How does a protein grip a helical surface crowded with carboxylates? Charged side chains are comfortable in water, and a binder that covers them must make up for the water they lose. That is the problem posed by this site on the molybdopterin-guanine dinucleotide biosynthesis protein MobA from Actinomycetota.

The target sequence, which may be one domain of the protein: METWIDELAGALGEEPLLPEEVDTLLGTARDVAHRVERRITPLSTFLLGAAVGRREAAGTGRAEALAETLDTLRDKLPETPAG

The starting nanobody: QVQLQESGGGLVQPGGSLRLSCAASGFTFNDYRMSWVRQAPGEGREWVSSIYSVLGLTYYADSVKGRFTIARDNVKNTLYLLMDSLKSDDTAVYYCARSKGSSGEPISWGQGTQVTVSS

Backbone model:
């Protein structure tokens, strides 16, 4: 998909993002930008990455760590107004 | 206001199948971990299955693993439980629950739907 982001992952010593992870992360970022504020988006993804890394270091599998931290982030999102 | 409405319960013979549904409204369905919890007569509540808000991750109690399938439809705001190979021990009221990701604790429940497995 995006060779630059794969190259970045390699340079950081990280595994490439899976397509479903890309879709989920971009969707979450969009929701933060629209429901909170655009400038908060990169800050939130940094915090998310740190939390995922800490869970993985403690032995949690990657998919579970990501799902749990994203659920936590979404708990804090303002509700989308009805209609 | 948050509403969770279960349906699809009924009387079924051992070995049979049922599909439970839970219609959700009043909240952003896609933000929440959803669960099925059941309560048999004279018993406490037993967690059955959960599905995370993202990535399609699902978890099952050992007692139902391989027989039950949890699913969600984020377009219809509906949670499902597909139950196969039903046993008498599966007889219970089944509740749909909305949970916070930070604690996993259910914060909303429906009224429940009765499942009875009897010959």

Every structure here is computed, and every effect comes from comparing predicted interfaces, with nothing measured. Numbering is sequential along each chain and follows no antibody scheme. Substitutions fall in the nanobody's binding loops, the CDRs, and each mutant is built on and compared with the reference, the best design so far. The first reference is the starting nanobody, whose placement on the target is too uncertain to say what its residues touch.

Does the binder gain or lose affinity with Arg33Lys in CDR1 and Leu55Gly in CDR2?

Result: It loses predicted affinity, and its placement stays uncertain. Lysine keeps the charge but offers fewer hydrogen bonds, while glycine removes a hydrophobic side chain; either could matter.

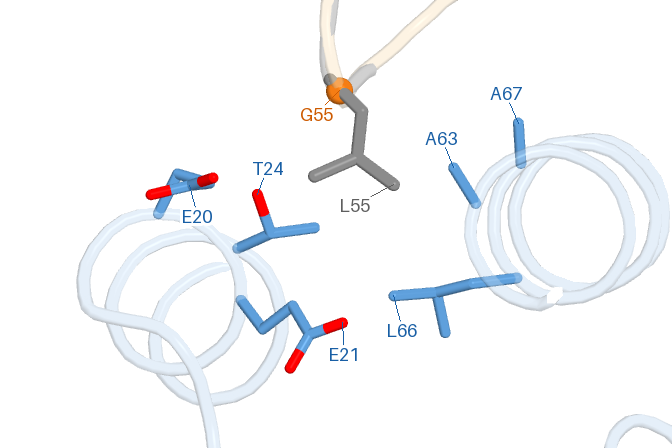
Leu55Gly with target Glu20, Thr24 and Leu66; in the close-ups, the old side chain is gray, the new one orange and target residues blue. In every panel, a dashed line is a polar contact in that particular model; a bond that most other predictions lack is treated as absent in the text.

How is binding affected by Phe27Met in CDR1 and Ser53Asp in CDR2?

Result: Negatively, in the prediction. An added carboxylate may be unwelcome on an acidic target, though there are no dependable contacts to confirm it.

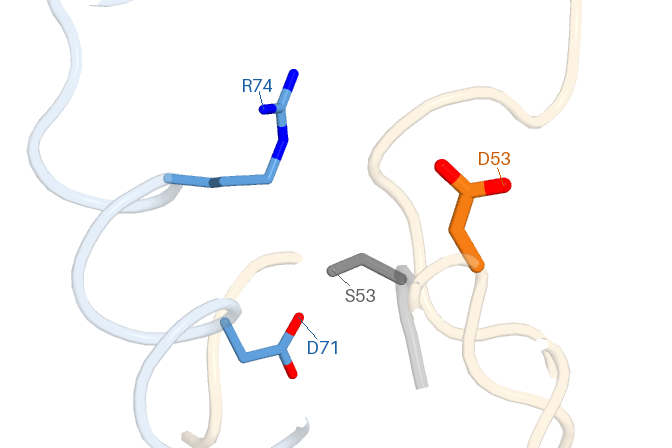
Ser53Asp with target Asp71 and Arg74.

How would binding shift if the binder took on Ser53Pro in CDR2 and Gly101Ser in CDR3?

Result: It would be expected to weaken. Both substitutions restrict the backbone, and proline also removes hydrogen-bond donors, so the loops may adapt less well.

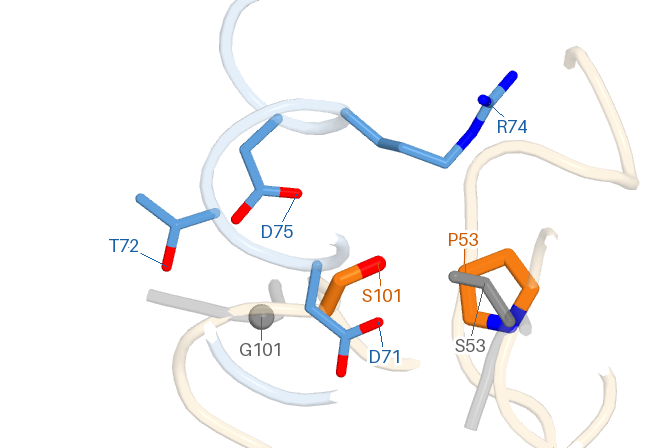
Ser53Pro and Gly101Ser with target Asp71, Thr72, Arg74 and Asp75.

Is affinity lower or higher after Leu55Lys in CDR2 and Gly101Lys in CDR3?

Result: Lower, as computed, with no clear binding mode. Simply adding positive charge against an acidic target is apparently not enough.

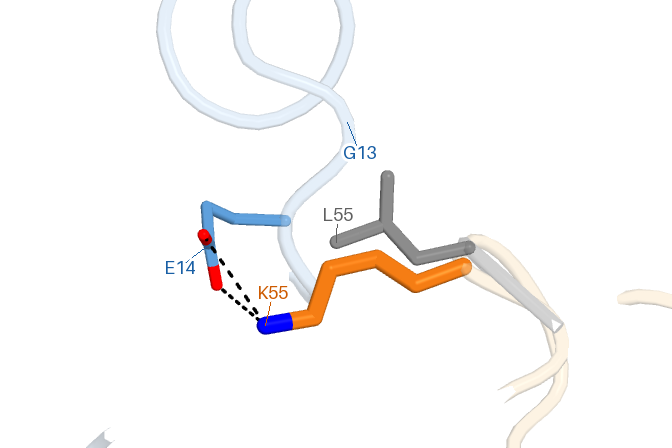
Leu55Lys with target Gly13 and Glu14, the old binder superimposed on the new pose.

In which direction do Thr28Gly and Arg33Gly, both in CDR1, push binding?

Result: Downward, by prediction. The loop gives up a hydroxyl and a positive charge and probably becomes floppier, any of which might hurt.

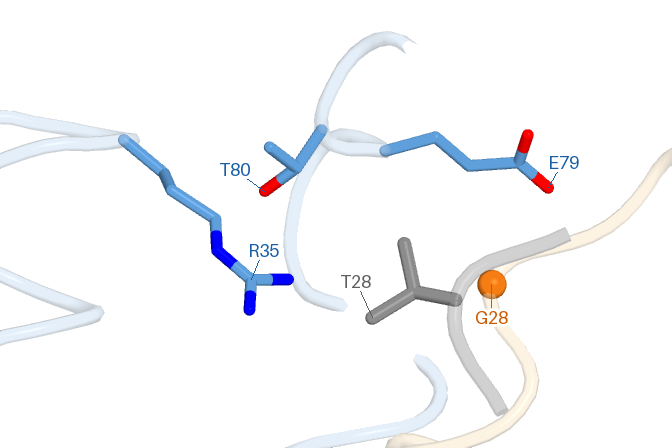
Thr28Gly with target Arg35, Glu79 and Thr80.

Does a mutant with Leu57Trp and Tyr59Phe, both in CDR2, gain or lose affinity?

Result: It is predicted to lose affinity. The bulky indole or the missing tyrosine hydroxyl could be responsible, but the modelled complex is too doubtful to tell.

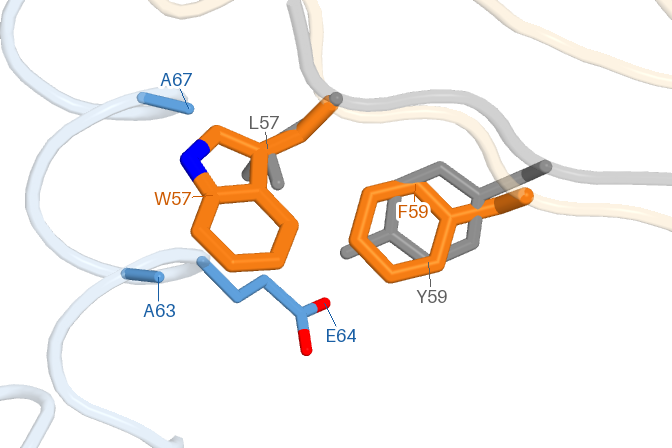
Leu57Trp and Tyr59Phe with target Ala63, Glu64 and Ala67.

How is binding affected by Arg33Tyr in CDR1 and Tyr52Val in CDR2?

Result: Negatively, as modelled. Every mutant so far that replaces binder Arg33 fares worse, which suggests that the arginine is useful, although it never changes alone.

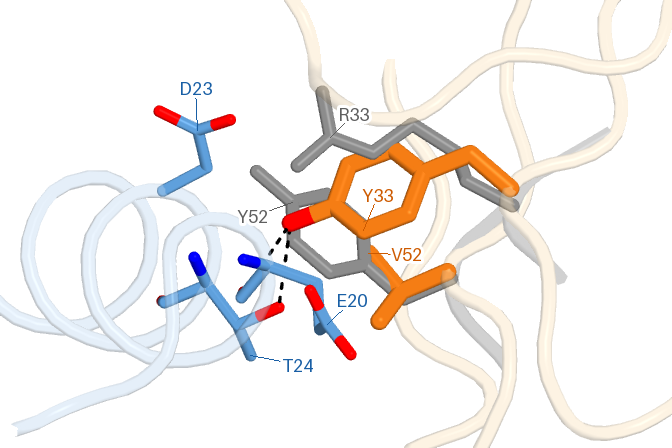
Arg33Tyr and Tyr52Val with target Glu20, Asp23 and Thr24, the old binder superimposed on the new pose.

How would binding shift if CDR1 took on Phe27Lys and Asp31Lys?

Result: It would weaken, the prediction says. A phenylalanine at this position often supports CDR1 from within, so a lysine might unsettle the loop.

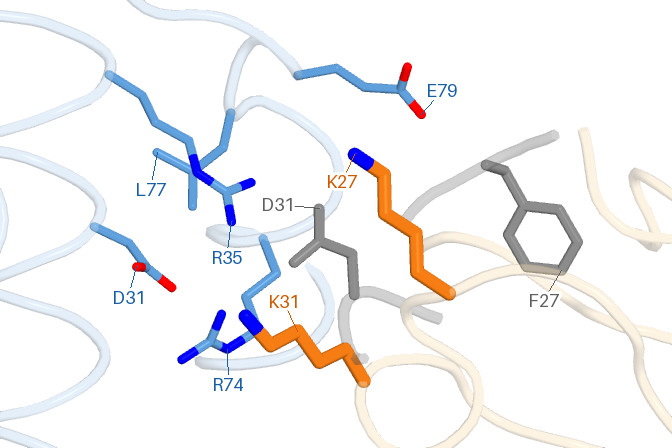
Phe27Lys and Asp31Lys with target Arg35, Arg74 and Glu79.

Is affinity lower or higher after Asp31Ser in CDR1 and Ser53Gly in CDR2?

Result: Predicted affinity is lower. Trimming these polar side chains may remove partners for the target's charges, though no reliable contacts show this.

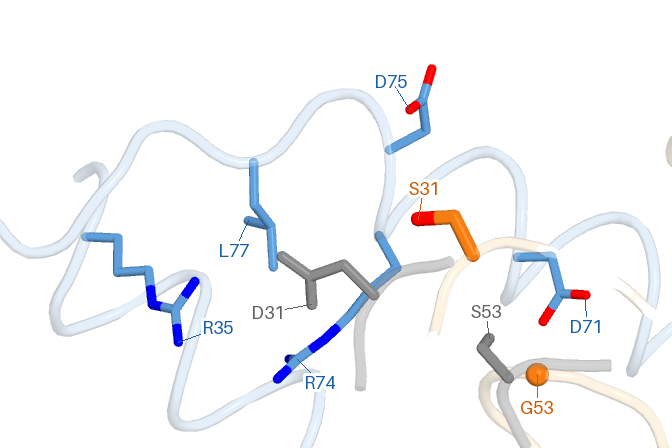
Asp31Ser and Ser53Gly with target Arg35, Asp71 and Arg74.

In which direction do Asp31Trp and Ser53Tyr, at the same positions, push binding?

Result: Downward, as computed. Neither shrinking nor enlarging this pair helps, so its original polar chemistry may count for more than size.

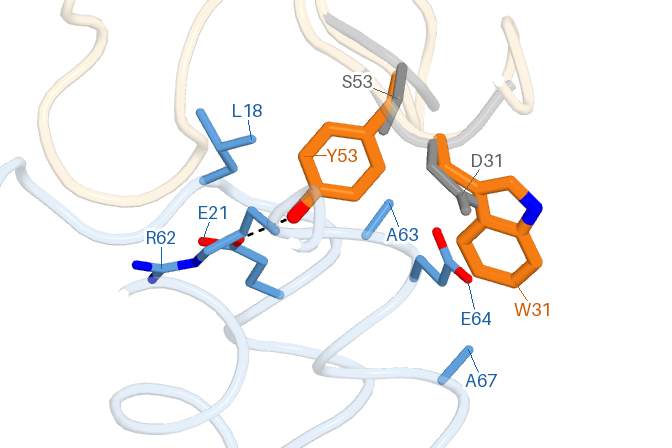
Asp31Trp and Ser53Tyr with target Glu21, Arg62 and Glu64, the old binder superimposed on the new pose.

Does the binder gain or lose affinity with Ser53Gly and Leu55Gly in CDR2?

Result: It loses affinity in the prediction and finds no convincing position. Extra glycines near binder Gly56 probably loosen the loop while leaving less surface to offer.

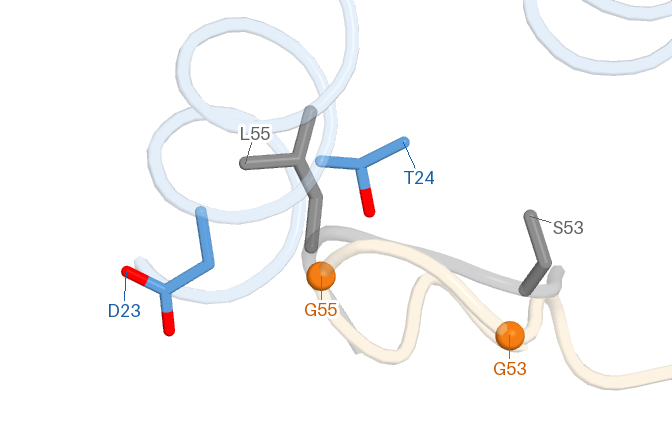
Ser53Gly and Leu55Gly with target Asp23 and Thr24, the old binder superimposed on the new pose.

How is binding affected by Tyr52Thr in CDR2 and Lys100Arg in CDR3?

Result: Positively, by a large predicted margin, and this mutant becomes the reference. The binder now has a definite placement, with its Thr52 resting against target Ala67 and Asp71. Binder Arg100 lies near target Lys76, a pairing of like charges that does not explain the gain. Threonine may let CDR2 approach the helix more closely than tyrosine does. However, the similarly sized valine brings no gain when paired with Arg33Tyr, and neither substitution here is tested alone.

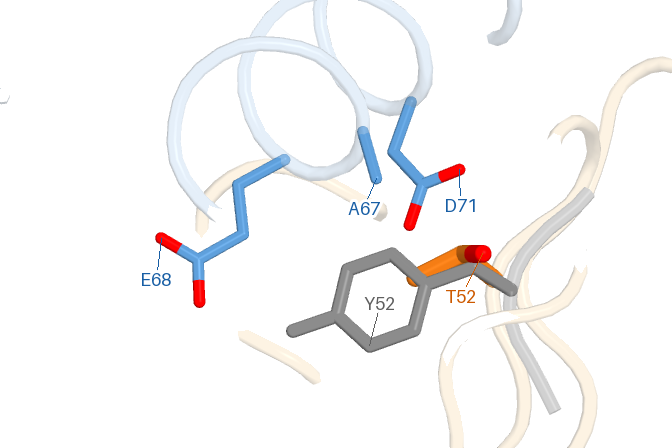
Tyr52Thr with target Ala67, Glu68 and Asp71.

How would binding shift with Leu57Tyr in CDR2 and Gly104Lys in CDR3? In the reference, Leu57 lies against target Glu64 and Ala67, while Gly104 makes no lasting contact.

Result: It would be expected to strengthen, and both substitutions pass into the reference. Tyr57 covers target Ala63 and Glu64, and Lys104 forms a salt bridge with target Glu68. Binder Arg33 now pairs with that glutamate too, the backbone of binder Asn30 hydrogen-bonds to target Arg74, and binder Leu55 reaches target Leu70. Binder Thr28 loses its backbone bond to target Glu79, binder Tyr32 leaves target Asp75, and binder Arg100 is no longer close to target Lys76. Better charge pairing plausibly contributes, but the tyrosine's share cannot be separated.

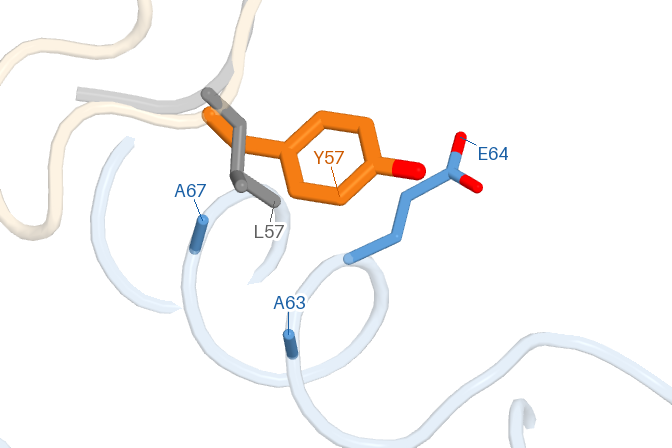
Leu57Tyr with target Ala63, Glu64 and Ala67.

Is affinity lower or higher after Asn30Tyr in CDR1 and Tyr57Leu in CDR2? Asn30 bonds through its backbone to target Arg74, and Tyr57 sits on target Ala63 and Glu64.

Result: Much lower, as modelled, so the reference stands. Tyr30 leans on target Arg74 without the backbone bond, and Leu57 returns to target Glu64 and Ala67. Binder Tyr59 loses its hydrogen bond to target Glu64 and its packing against Glu64 and Glu68. Binder Thr28 regains its backbone bond to target Glu79, but the binder's Asp31 comes close to the target's own Asp31. The lost polar contacts and this repulsion may together account for the drop.

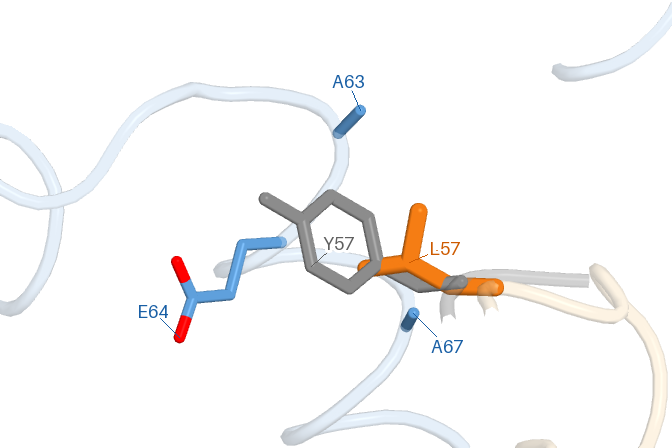
Tyr57Leu with target Ala63, Glu64 and Ala67.

In which direction do Tyr32Phe in CDR1 and Gly101Asn in CDR3 push binding? Tyr32 hydrogen-bonds to target Glu79, and Gly101 only grazes target Asp71, Thr72 and Asp75.

Result: Downward, by prediction, and the reference is kept. Phe32, lacking the hydroxyl, has no stable hold on the target. Asn101 presses against target Asp71 and Thr72 and hydrogen-bonds to the latter. Yet binder Ser102 loses its backbone bond to target Asp75, and target Glu68 loses both its salt bridge to binder Lys104 and its packing with binder Tyr59. A side chain at 101 may disturb CDR3, which would also fit the serine and lysine mutants.

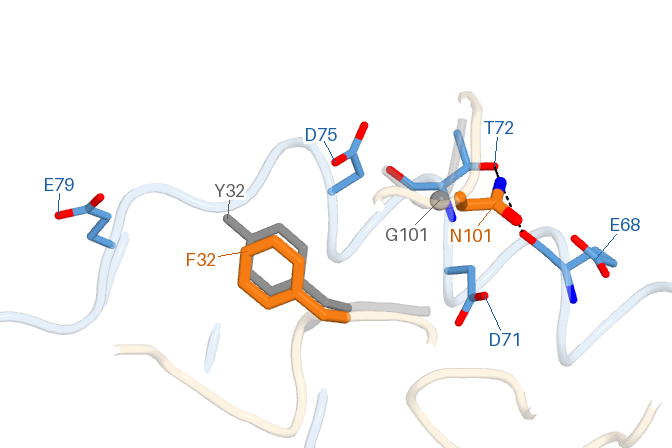
Tyr32Phe and Gly101Asn with target Asp71, Thr72, Asp75 and Glu79.

Does the binder gain or lose affinity with Thr52Asp and Tyr57Ala in CDR2? Thr52 touches target Ala67 and Asp71, and Tyr57 touches target Ala63 and Glu64.

Result: It loses a great deal of predicted affinity and can no longer be placed reliably, so the reference is unchanged. In the reference geometry, Asp52 would face the carboxylate of target Asp71, and Ala57 would cover little of the helix. Both are plausible penalties.

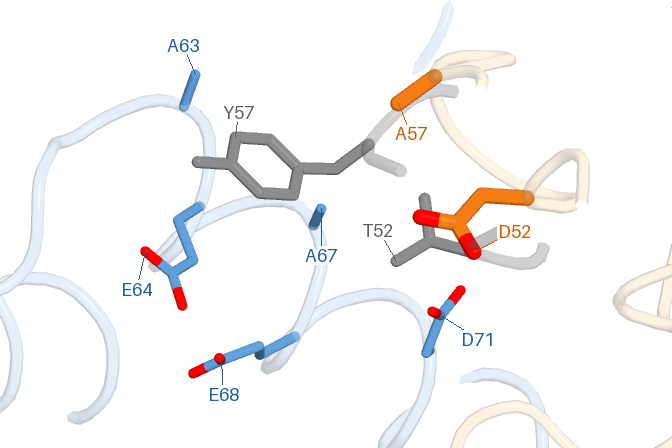
Thr52Asp and Tyr57Ala with target Ala63, Glu64, Ala67 and Asp71.

How is binding affected by Asn30Ser in CDR1 and Gly56Pro in CDR2? Asn30 holds target Arg74 through its backbone, while Gly56 has no consistent partner on the target.

Result: Positively, as computed, and the mutant becomes the reference. Ser30 keeps the backbone bond, and Pro56 likewise makes no lasting contact. Binder Leu55 exchanges target Ala67 for Glu21, and binder Gly101 gains a backbone hydrogen bond to target Asp75. The substituted residues' own contacts do not explain the gain, though proline may stiffen CDR2 in a useful shape.

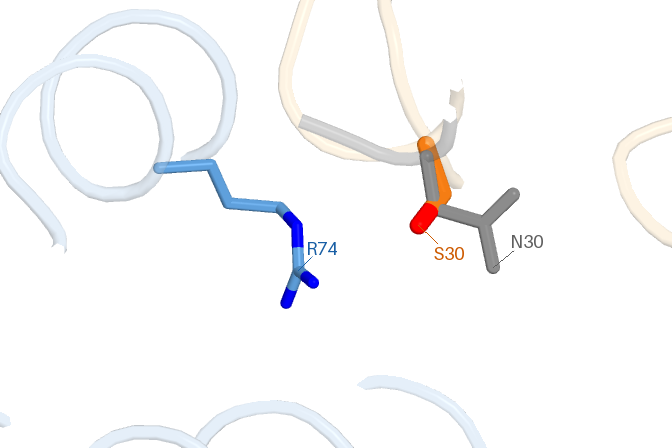
Asn30Ser with target Arg74.

This mutant is the best design overall, with a confidently modelled interface and far better predicted binding than the start. It carries Asn30Ser, Tyr52Thr, Gly56Pro, Leu57Tyr, Lys100Arg and Gly104Lys.

Its sequence: QVQLQESGGGLVQPGGSLRLSCAASGFTFSDYRMSWVRQAPGEGREWVSSITSVLPYTYYADSVKGRFTIARDNVKNTLYLLMDSLKSDDTAVYYCARSRGSSKEPISWGQGTQVTVSS

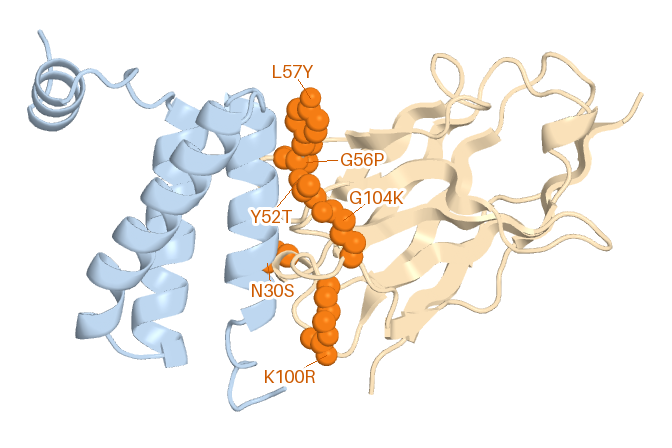
The whole final complex, with the target pale blue, the binder pale orange and the side chains that differ from the start as orange spheres.

What, then, does this target want? The predictions favor a binder that meets the acidic helix with well-placed cations and hydrogen-bond donors. Binder Arg33 pairs with target Glu68 and Asp71, and binder Lys104 with Glu68. Among the binder's hydroxyl-bearing residues, Tyr59 bonds to target Glu64 and Glu68, Ser53 to Asp71, Ser102 to Asp75 and Thr28 to Glu79. An acid has its place too, since binder Asp31 bridges target Arg35 and Arg74 despite lying near Glu79.

For packing, they favor a compact threonine at binder position 52, tyrosine at 57, and hydrophobic Val54 and Leu55 against the target patch around Thr24 and Leu70, with a small residue at 30, proline at 56 and glycine at 101 in the binder's loops. They disfavor an acid at 52 or 53, bulk at 30, lysines added without regard to position, and replacement of binder Asp31, Arg33, Ser53 or Leu55. Because the substitutions all come in pairs, each of these preferences remains an inference.